A binder for a small, partly helical protein has a chemical compromise to strike. Nonpolar side chains gain from being covered, but charged and polar groups give up water when buried and need a partner in return. The target here, a DUF6457 domain-containing protein from Micrococcales, mixes both kinds closely along its chain, and the binder is a nanobody.

Target sequence: MAKPPVTLQPEWTTTLRPWLERIAAQLEVDGVDLDVDRVHLMTGVVAEGVQRSMAPISAFLVGAAVARGASLEEACAAVEAISAPAETVPSAAP

Starting nanobody: QVQLQESGGGLVQAGGSLRLSCAASGTTISGTSMGWYRQAPGKEREFVAAIYSSDGTYYADSVKGRFTISRDNAKNTVYLQMNSLKPEDTAVYYCAVAVKSGGFSYPDSYWGQGTQVTVSS

Co-folded model of the target and the binder:
Amino acid sequence: MAKPPVTLQPEWTTTLRPWLERIAAQLEVDGVDLDVDRVHLMTGVVAEGVQRSMAPISAFLVGAAVARGASLEEACAAVEAISAPAETVPSAAP
Amino acid sequence: QVQLQESGGGLVQAGGSLRLSCAASGTTISGTSMGWYRQAPGKEREFVAAIYSSDGTYYADSVKGRFTISRDNAKNTVYLQMNSLKPEDTAVYYCAVAVKSGGFSYPDSYWGQGTQVTVSS
């Protein structure tokens, strides 16, 4: 089933964001610039192109790369490039 | 301050097409997640389509192949092209965006007021 971006789900403001803020505070990473939807998209590509069980592992590796100075976008794109056997064309050229 | 205004709804016969627009103000939409939801009378609001910051797209099964979401960053607008419309597509369609504001680490979602789409059989 298709799932909407996490930040656009009905429970984002009431449940998911508060939970995420608590985890970030507990782990002392609340200053990290995290694009939740970007990571969610990348793990979806891994789940479809490789295996669902590896989606969480890919997120961990992206996090490690970001902690060492990679941009989140570059890290997610690198994982997707390795993981995407099926194509979903984002747009045709205008 | 972030505001979304939907337009392009209306009455259309089954099999017809409509293009919805969602113009954003108070933020730029490049680098954001945006989406369309719909709500029919007496039903829960349901997901229709989304476009991610990377321009990747994602669709509910019920509209896949018939609807297309797209974004024009220069016009600060997201679109929903709806083809092969069916009576069950009748709903109020809402646009949403996820934007960081107020100094929080994670974004808030902002919603438009909706535009009515009515598909007659």
């Amino acid at each position: 089933m298709a799932k909407p971006p996490v930040t656009l789900q009905p429970e984002w403001t009431t449940t998911l964001r508060p939970w995420l803020e608590r985890i970030a505070a507990q782990l002392e990473v609340d200053g990290v610039d995290l694009d939740v939807d970007r990571v969610h998209l990348m793990t979806g590509v891994v789940a479809e192109g490789v295996q669902r069980s590896m989606a969480p592992i890919s997120a961990f590796l992206v996090g490690a790369a970001v902690a060492r100075g990679a941009s989140l976008e570059e890290a997610c794109a690198a994982v997707e490039a390795i993981s995407a056997p099926a194509e979903t064309v984002p747009s045709a050229a205008p | 301050q972030v505001q979304l205004q939907e337009s392009g709804g209306g009455l259309v016969q089954a099999g017809g097409s409509l293009r919805l627009s969602c113009a954003a103000s108070g933020t730029t939409i490049s680098g954001t997640s945006m989406g369309w939801y719909r709500q029919a009378p007496g039903k829960e609001r349901e997901f229709v389509a989304a476009i991610y910051s990377s321009d990747g797209t994602y669709y509910a099964d019920s509209v896949k192949g018939r609807f297309t979401i797209s974004r024009d960053n220069a016009k600060n607008t997201v679109y929903l092209q709806m083809n092969s419309l069916k009576p069950e597509d009748t709903a109020v369609y809402y646009c949403a965006v996820a934007v960081k504001s107020g100094g929080f680490s994670y974004p808030d979602s902002y919603w438009g007021q909706g535009t009515q789409v009515t598909v007659s059989s």

All structures and outcomes below come from prediction, and no affinity has been measured. Residues are numbered sequentially along each chain, not by an antibody scheme. Each round makes one or more substitutions in the current lead, the best design so far. At first this is the starting nanobody, which the modelling cannot place on the target with confidence.

Round 1 makes Y58→W in the binder's CDR2, and predicted binding remains comparable. Tryptophan offers a larger aromatic face than tyrosine, but neither version has a reliable pose in which to judge its fit. The lead keeps Y58.

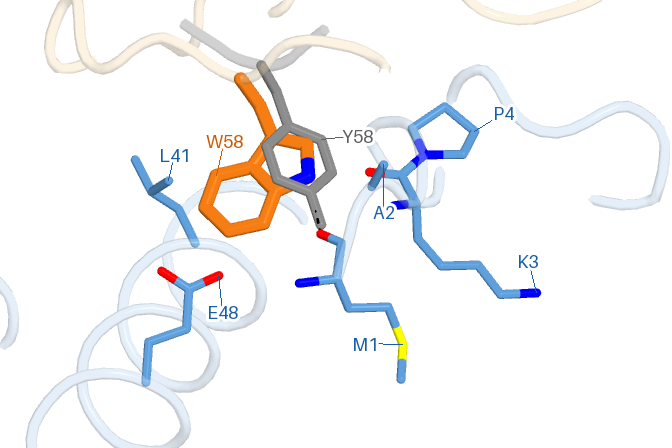
Y58→W with target residues M1, K3, P4 and L41, drawn like all the close-ups with the old side chain gray, the new one orange and the target's residues blue. Only one of the repeated predictions is pictured each time, with dashes for its possible hydrogen bonds; the text goes by what most predictions agree on, which may be fewer bonds.

In round 2, with P107→R engineered into CDR3, the target is expected to find the nanobody a looser partner. A ring that restricts the backbone gives way to a long, flexible cation. Lost loop rigidity is a possible cause, though there are no trustworthy contacts to check. Proline stays.

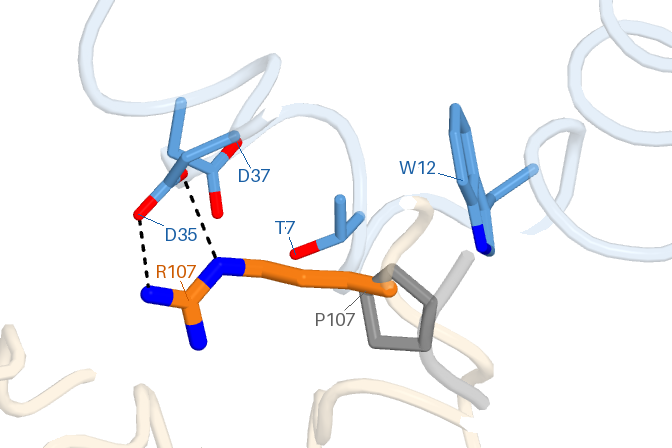
P107→R with target residues T7, W12, D35 and D37.

Round 3 concerns T57→N in CDR2, and predicted binding holds. One small polar side chain replaces another, the placement is still uncertain, and the substitution is set aside.

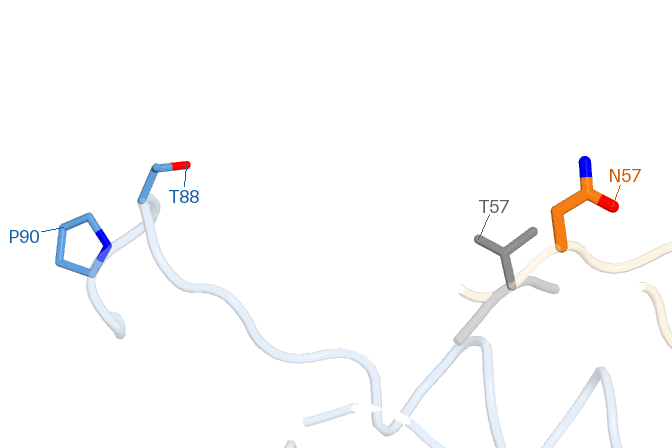
T57→N with target residues T88 and P90.

Modelled binding deteriorates after Y106→E, the CDR3 substitution of round 4. An aromatic ring becomes a carboxylate, which is costly to take out of water, but no dependable pose shows whether that is the trouble. Tyrosine is retained.

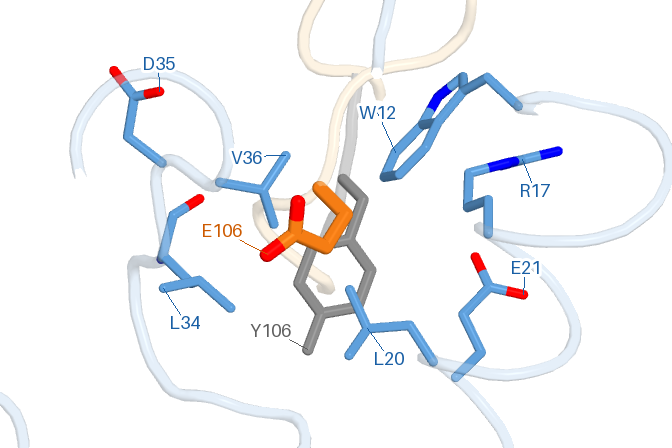
Y106→E with target residues W12, R17, L20 and E21.

If S105→F and P107→Y go into CDR3 together, as in round 5, the nanobody is predicted to be a looser partner. Two added rings do not settle it onto the target. Their effects cannot be separated, and both are dropped.

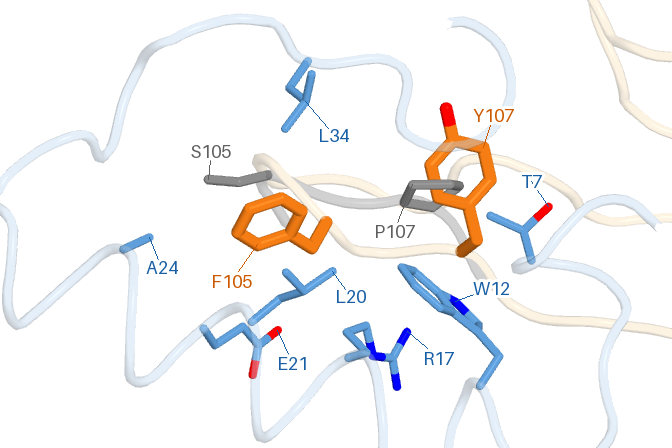
S105→F and P107→Y with target residues T7, W12, R17 and L34.

Round 6 tests P107→F alone, and computed binding worsens. The pose remains unresolved. Since a cation and a nonpolar ring both fare worse than proline here, backbone shape may matter more than polarity. The lead is unchanged.

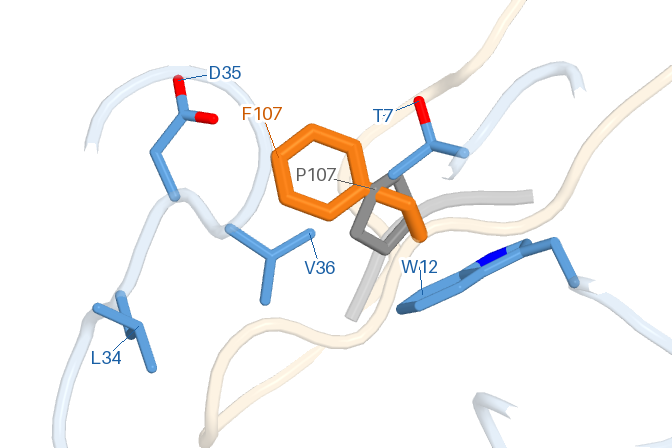
P107→F with target residues T7, W12, L34 and V36.

After Y106→S in round 7, predicted binding deteriorates. Serine keeps a hydroxyl but gives up the ring, which suggests, still without reliable contacts, that the ring is the more useful part of this tyrosine. The substitution is discarded.

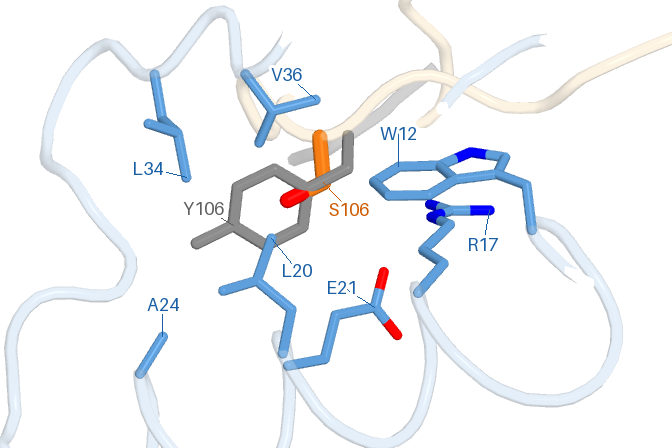
Y106→S with target residues W12, R17, L20 and L34.

Round 8 combines G35→L in CDR1, Y52→K in CDR2 and K100→R in CDR3, and the target is expected to find this a looser partner. The set adds bulk, trades a ring for a charge and exchanges one cation for another. With no credible pose, the cause stays open, and none is kept.

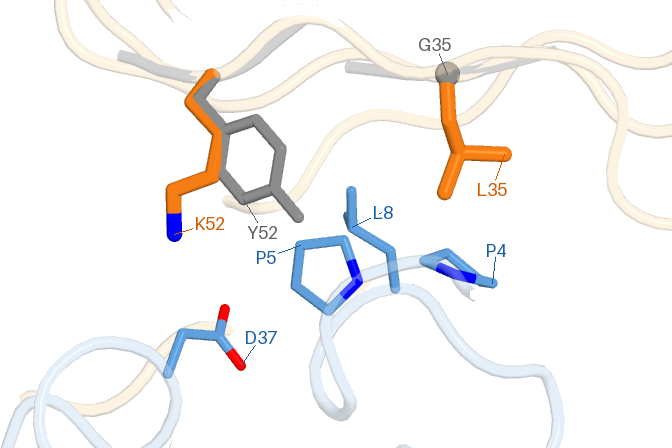
Y52→K and G35→L with target residues P4, P5, L8 and D37, the old binder laid onto the new pose.

Round 9 pairs S33→G in CDR1 with Y106→T in CDR3: predicted binding worsens. Neither design docks convincingly. The result fits the earlier losses on removing the ring at binder position 106, although the glycine could also contribute. The starting nanobody remains the lead.

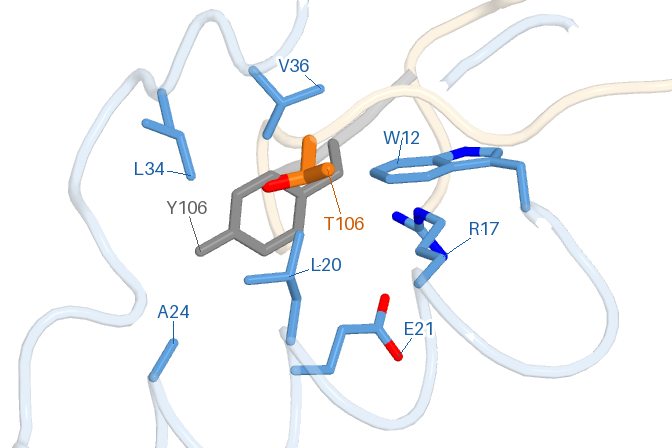
Y106→T with target residues W12, R17, L20 and L34.

Following A50→F and Y58→L in CDR2, round 10 sees modelled binding deteriorate. The loop gains a ring at one position and loses one at another, and the placement is too uncertain to explain the effect. Both are left behind.

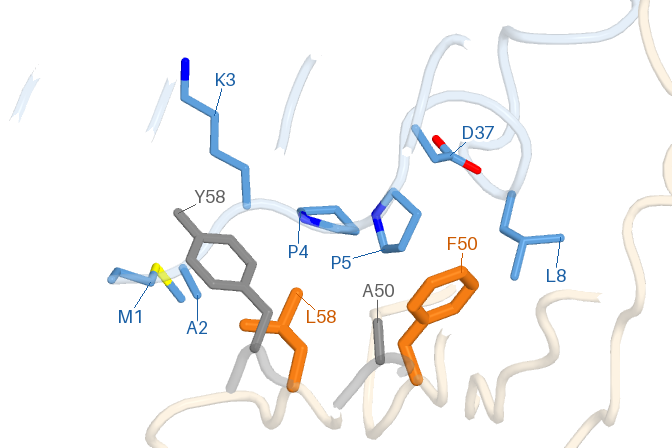
A50→F and Y58→L with target residues P4, P5, L8 and D37.

If S105→L and Y106→F are engineered into CDR3, as in round 11, the target is predicted to find the nanobody a tighter partner. A confident pose now appears. The binder's L105 rests against target L34, while its F106 nestles among target W12, R17, L20, E21, A24, L34 and V36 and makes a backbone hydrogen bond with R17.

Much of this pocket is hydrocarbon, and even arginine and glutamate have nonpolar stems. It plausibly suits a plain ring better than tyrosine's hydroxyl, or the glutamate, serine and threonine tried earlier. The two substitutions share the credit, and their design becomes the current lead.

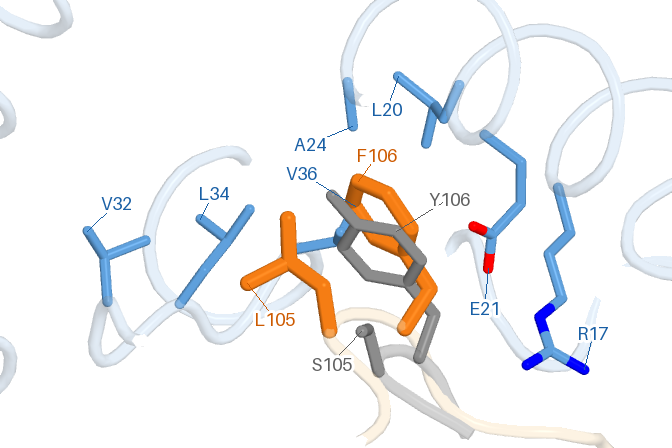
S105→L and Y106→F with target residues R17, L20, V32, L34 and V36.

Round 12 turns to F104→E in CDR3, and predicted binding improves. The phenylalanine only grazed target R17, whereas the glutamate forms a salt bridge with it. Target E21 brings a second negative charge close by, but exchanging an underused ring for an ion pair apparently outweighs the repulsion. E104 joins the lead.

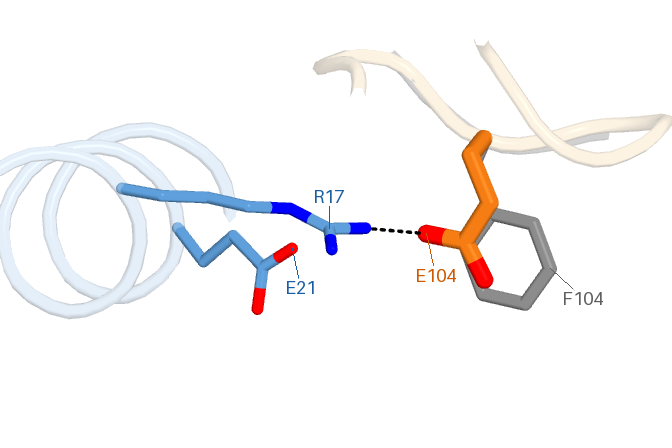
F104→E with target residues R17 and E21.

With F106→N in round 13, computed binding deteriorates sharply. The phenylalanine lay against target W12, R17, L20, E21, L34 and V36, and with asparagine the nanobody no longer has a dependable pose at all. A small polar amide presumably cannot fill that pocket or repay the cost of burial. This single substitution gives strong reason to regard F106 as an anchor, and it stays.

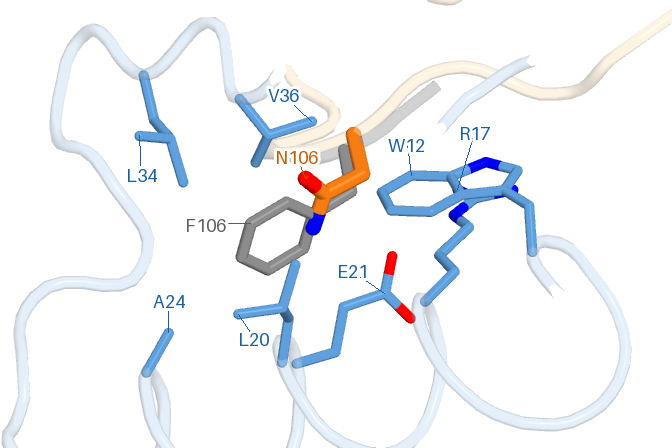
F106→N with target residues W12, R17, L20, L34 and V36.

Round 14 introduces M34→I in CDR1 and P107→I in CDR3, and the target is expected to find this a far looser partner. The binder's M34 only brushed target L8, but its P107 sat against target T7 and W12, with a backbone hydrogen bond to W12. After the change the pose is lost. Proline is the likelier culprit, given its contacts and its earlier replacements, though M34 may help support the nanobody's fold. Neither substitution is kept.

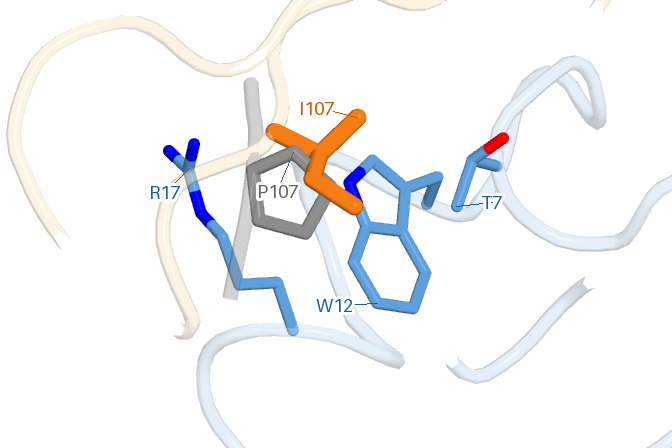
P107→I with target residues T7, W12 and R17.

Round 15 brings together Y52→E in CDR2 with A96→L and K100→M in CDR3: predicted binding worsens. The binder's Y52 covered target P5, D37 and L41 and hydrogen-bonded to the backbone of K3, whereas glutamate only skims P5 and L41. Methionine touches target D33 but gives up the lysine's hydrogen bond to the backbone of target L34.

There are gains: L96 fits more closely against target L8 than alanine did, and the binder's S33, Y58 and D61 reach target L8, P5 and M1, respectively. However, F106 loses its backbone bond to target R17, and P107 slips off target T7. New peripheral contacts seem a poor exchange for disturbing the centre, and the set is dropped.

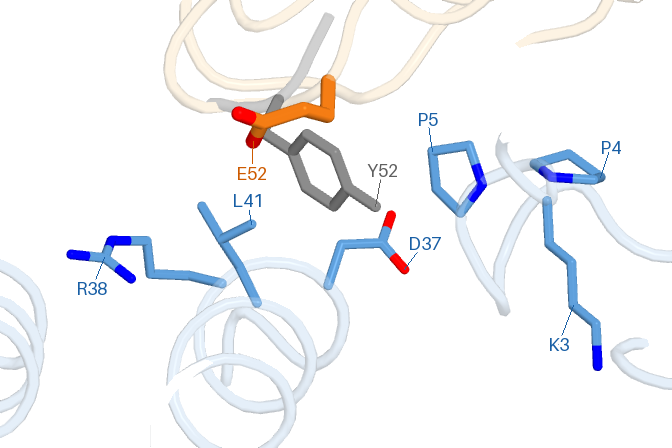
Y52→E with target residues K3, P5, D37 and L41.

After S53→R in CDR2 and L105→V in CDR3, in round 16, modelled binding deteriorates. Arginine turns the serine's hydrogen bond with target D35 into a salt bridge, and the binder's S109 gains a hydrogen bond to target T13. But the shorter valine loses the contact that leucine made with target V32, and the binder's K100 lets go of the target L34 backbone. An exposed ion pair may be worth less than these losses, though neither substitution is tested alone. The lead stands.

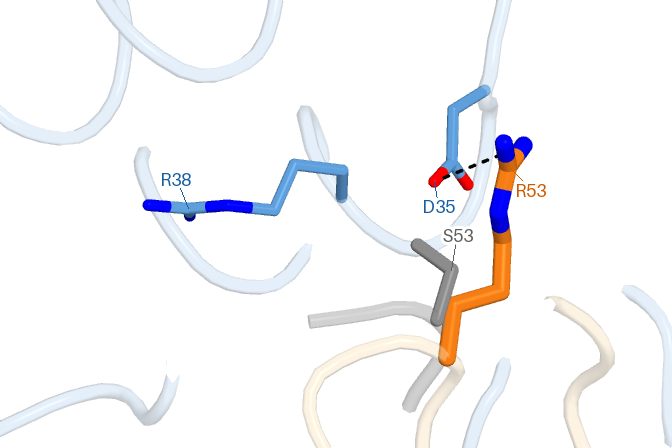
S53→R with target residues D35 and R38.

If S54→N is engineered into CDR2, as in round 17, the nanobody is predicted to be a tighter partner. Both side chains lie against target R38, so the contacts do not explain the gain. Asparagine is carried forward.

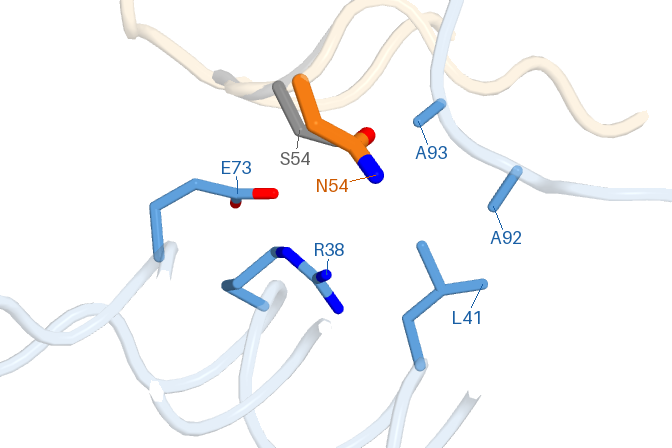
S54→N with target residues R38, L41 and E73.

Round 18 combines G56→T in CDR2 with D108→I and S109→T in CDR3: predicted binding improves. Threonine 56 reaches target L41, where glycine had no lasting contact. Isoleucine 108 gives up the aspartate's salt bridge with target R17 and leans on that residue instead. Serine 109 only brushed target T7, L8, W12 and T13, while threonine hydrogen-bonds to the T7 backbone and sits against L8.

All three new side chains are branched near the backbone and add nonpolar surface, so closer packing may more than repay the lost ion pair. They enter the lead as a group, with their individual shares unknown.

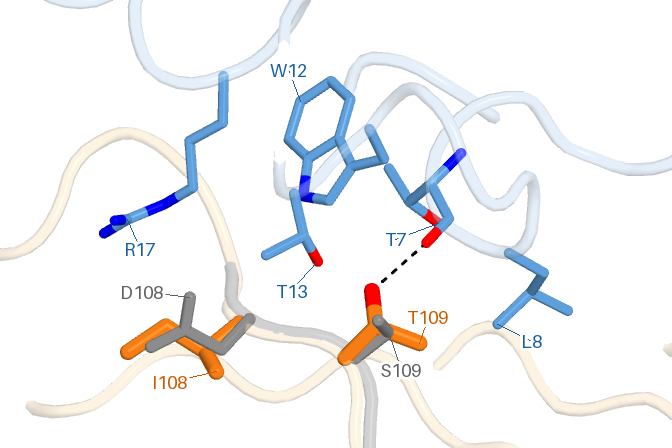
D108→I and S109→T with target residues T7, L8, W12, T13 and R17.

After Y52→I in CDR2 and S101→G in CDR3, in round 19, computed binding improves. Isoleucine meets the same target residues as tyrosine, P5, D37 and L41, and neither serine nor glycine at 101 holds a contact. Elsewhere, the binder's S33 comes to rest on target L8 and its Y58 on target P5. A more compact side chain may let these neighbours approach, or glycine may relax CDR3. Both substitutions are kept.

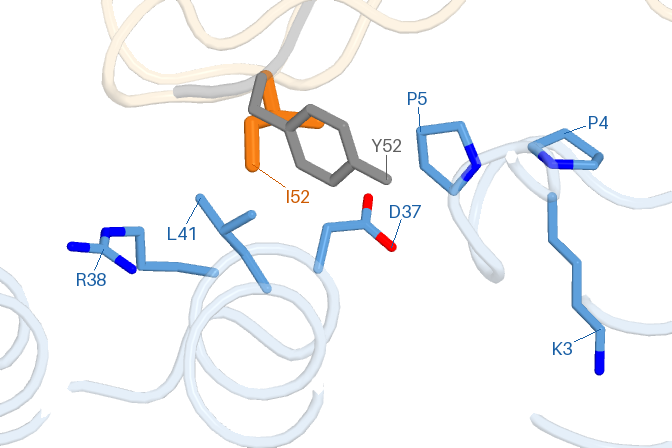
Y52→I with target residues P5, D37 and L41.

This design is the best overall, with a confident modelled interface and far better predicted binding than the start. It carries Y52→I, S54→N, G56→T, S101→G, F104→E, S105→L, Y106→F, D108→I and S109→T.

Final nanobody: QVQLQESGGGLVQAGGSLRLSCAASGTTISGTSMGWYRQAPGKEREFVAAIISNDTTYYADSVKGRFTISRDNAKNTVYLQMNSLKPEDTAVYYCAVAVKGGGELFPITYWGQGTQVTVSS

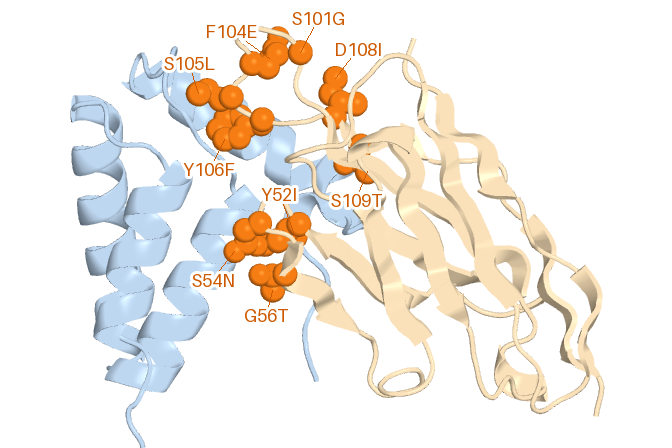
The whole final complex, with the target pale blue, the binder pale orange and the side chains that differ from the start as orange spheres.

Above all, the predictions favor phenylalanine at binder position 106, filling the pocket formed by target W12, R17, L20, E21, L34 and V36. Beside it they favor proline at 107, against target T7 and W12, with backbone hydrogen bonds from this pair to W12 and R17. Leucine at 105 reaches target V32, isoleucine at 108 covers R17, and K100 and T109 bond to the target backbone at L34 and T7. Glutamate is preferred to phenylalanine at 104, although its salt bridge is absent from the final model and it remains close to target E21.

A second, largely nonpolar contact surrounds the target's N-terminal stretch. Binder F47, A50, I52 and Y58 gather on target P5, I52 and T56 cover L41, and S33 and Y37 meet L8. Small polar residues suit the charged edge, with binder S33 bonding to target D37, S53 bonding to D35 and N54 lying against R38.

The predictions argue against polar or charged side chains at binder position 106 and against replacing proline 107. More tentatively, since these came with other substitutions, they disfavor a charge at 52 and shortening leucine 105. A new salt bridge is no guarantee of a predicted gain, and the designs that fare best preserve the nonpolar centre and the backbone hydrogen bonds around it.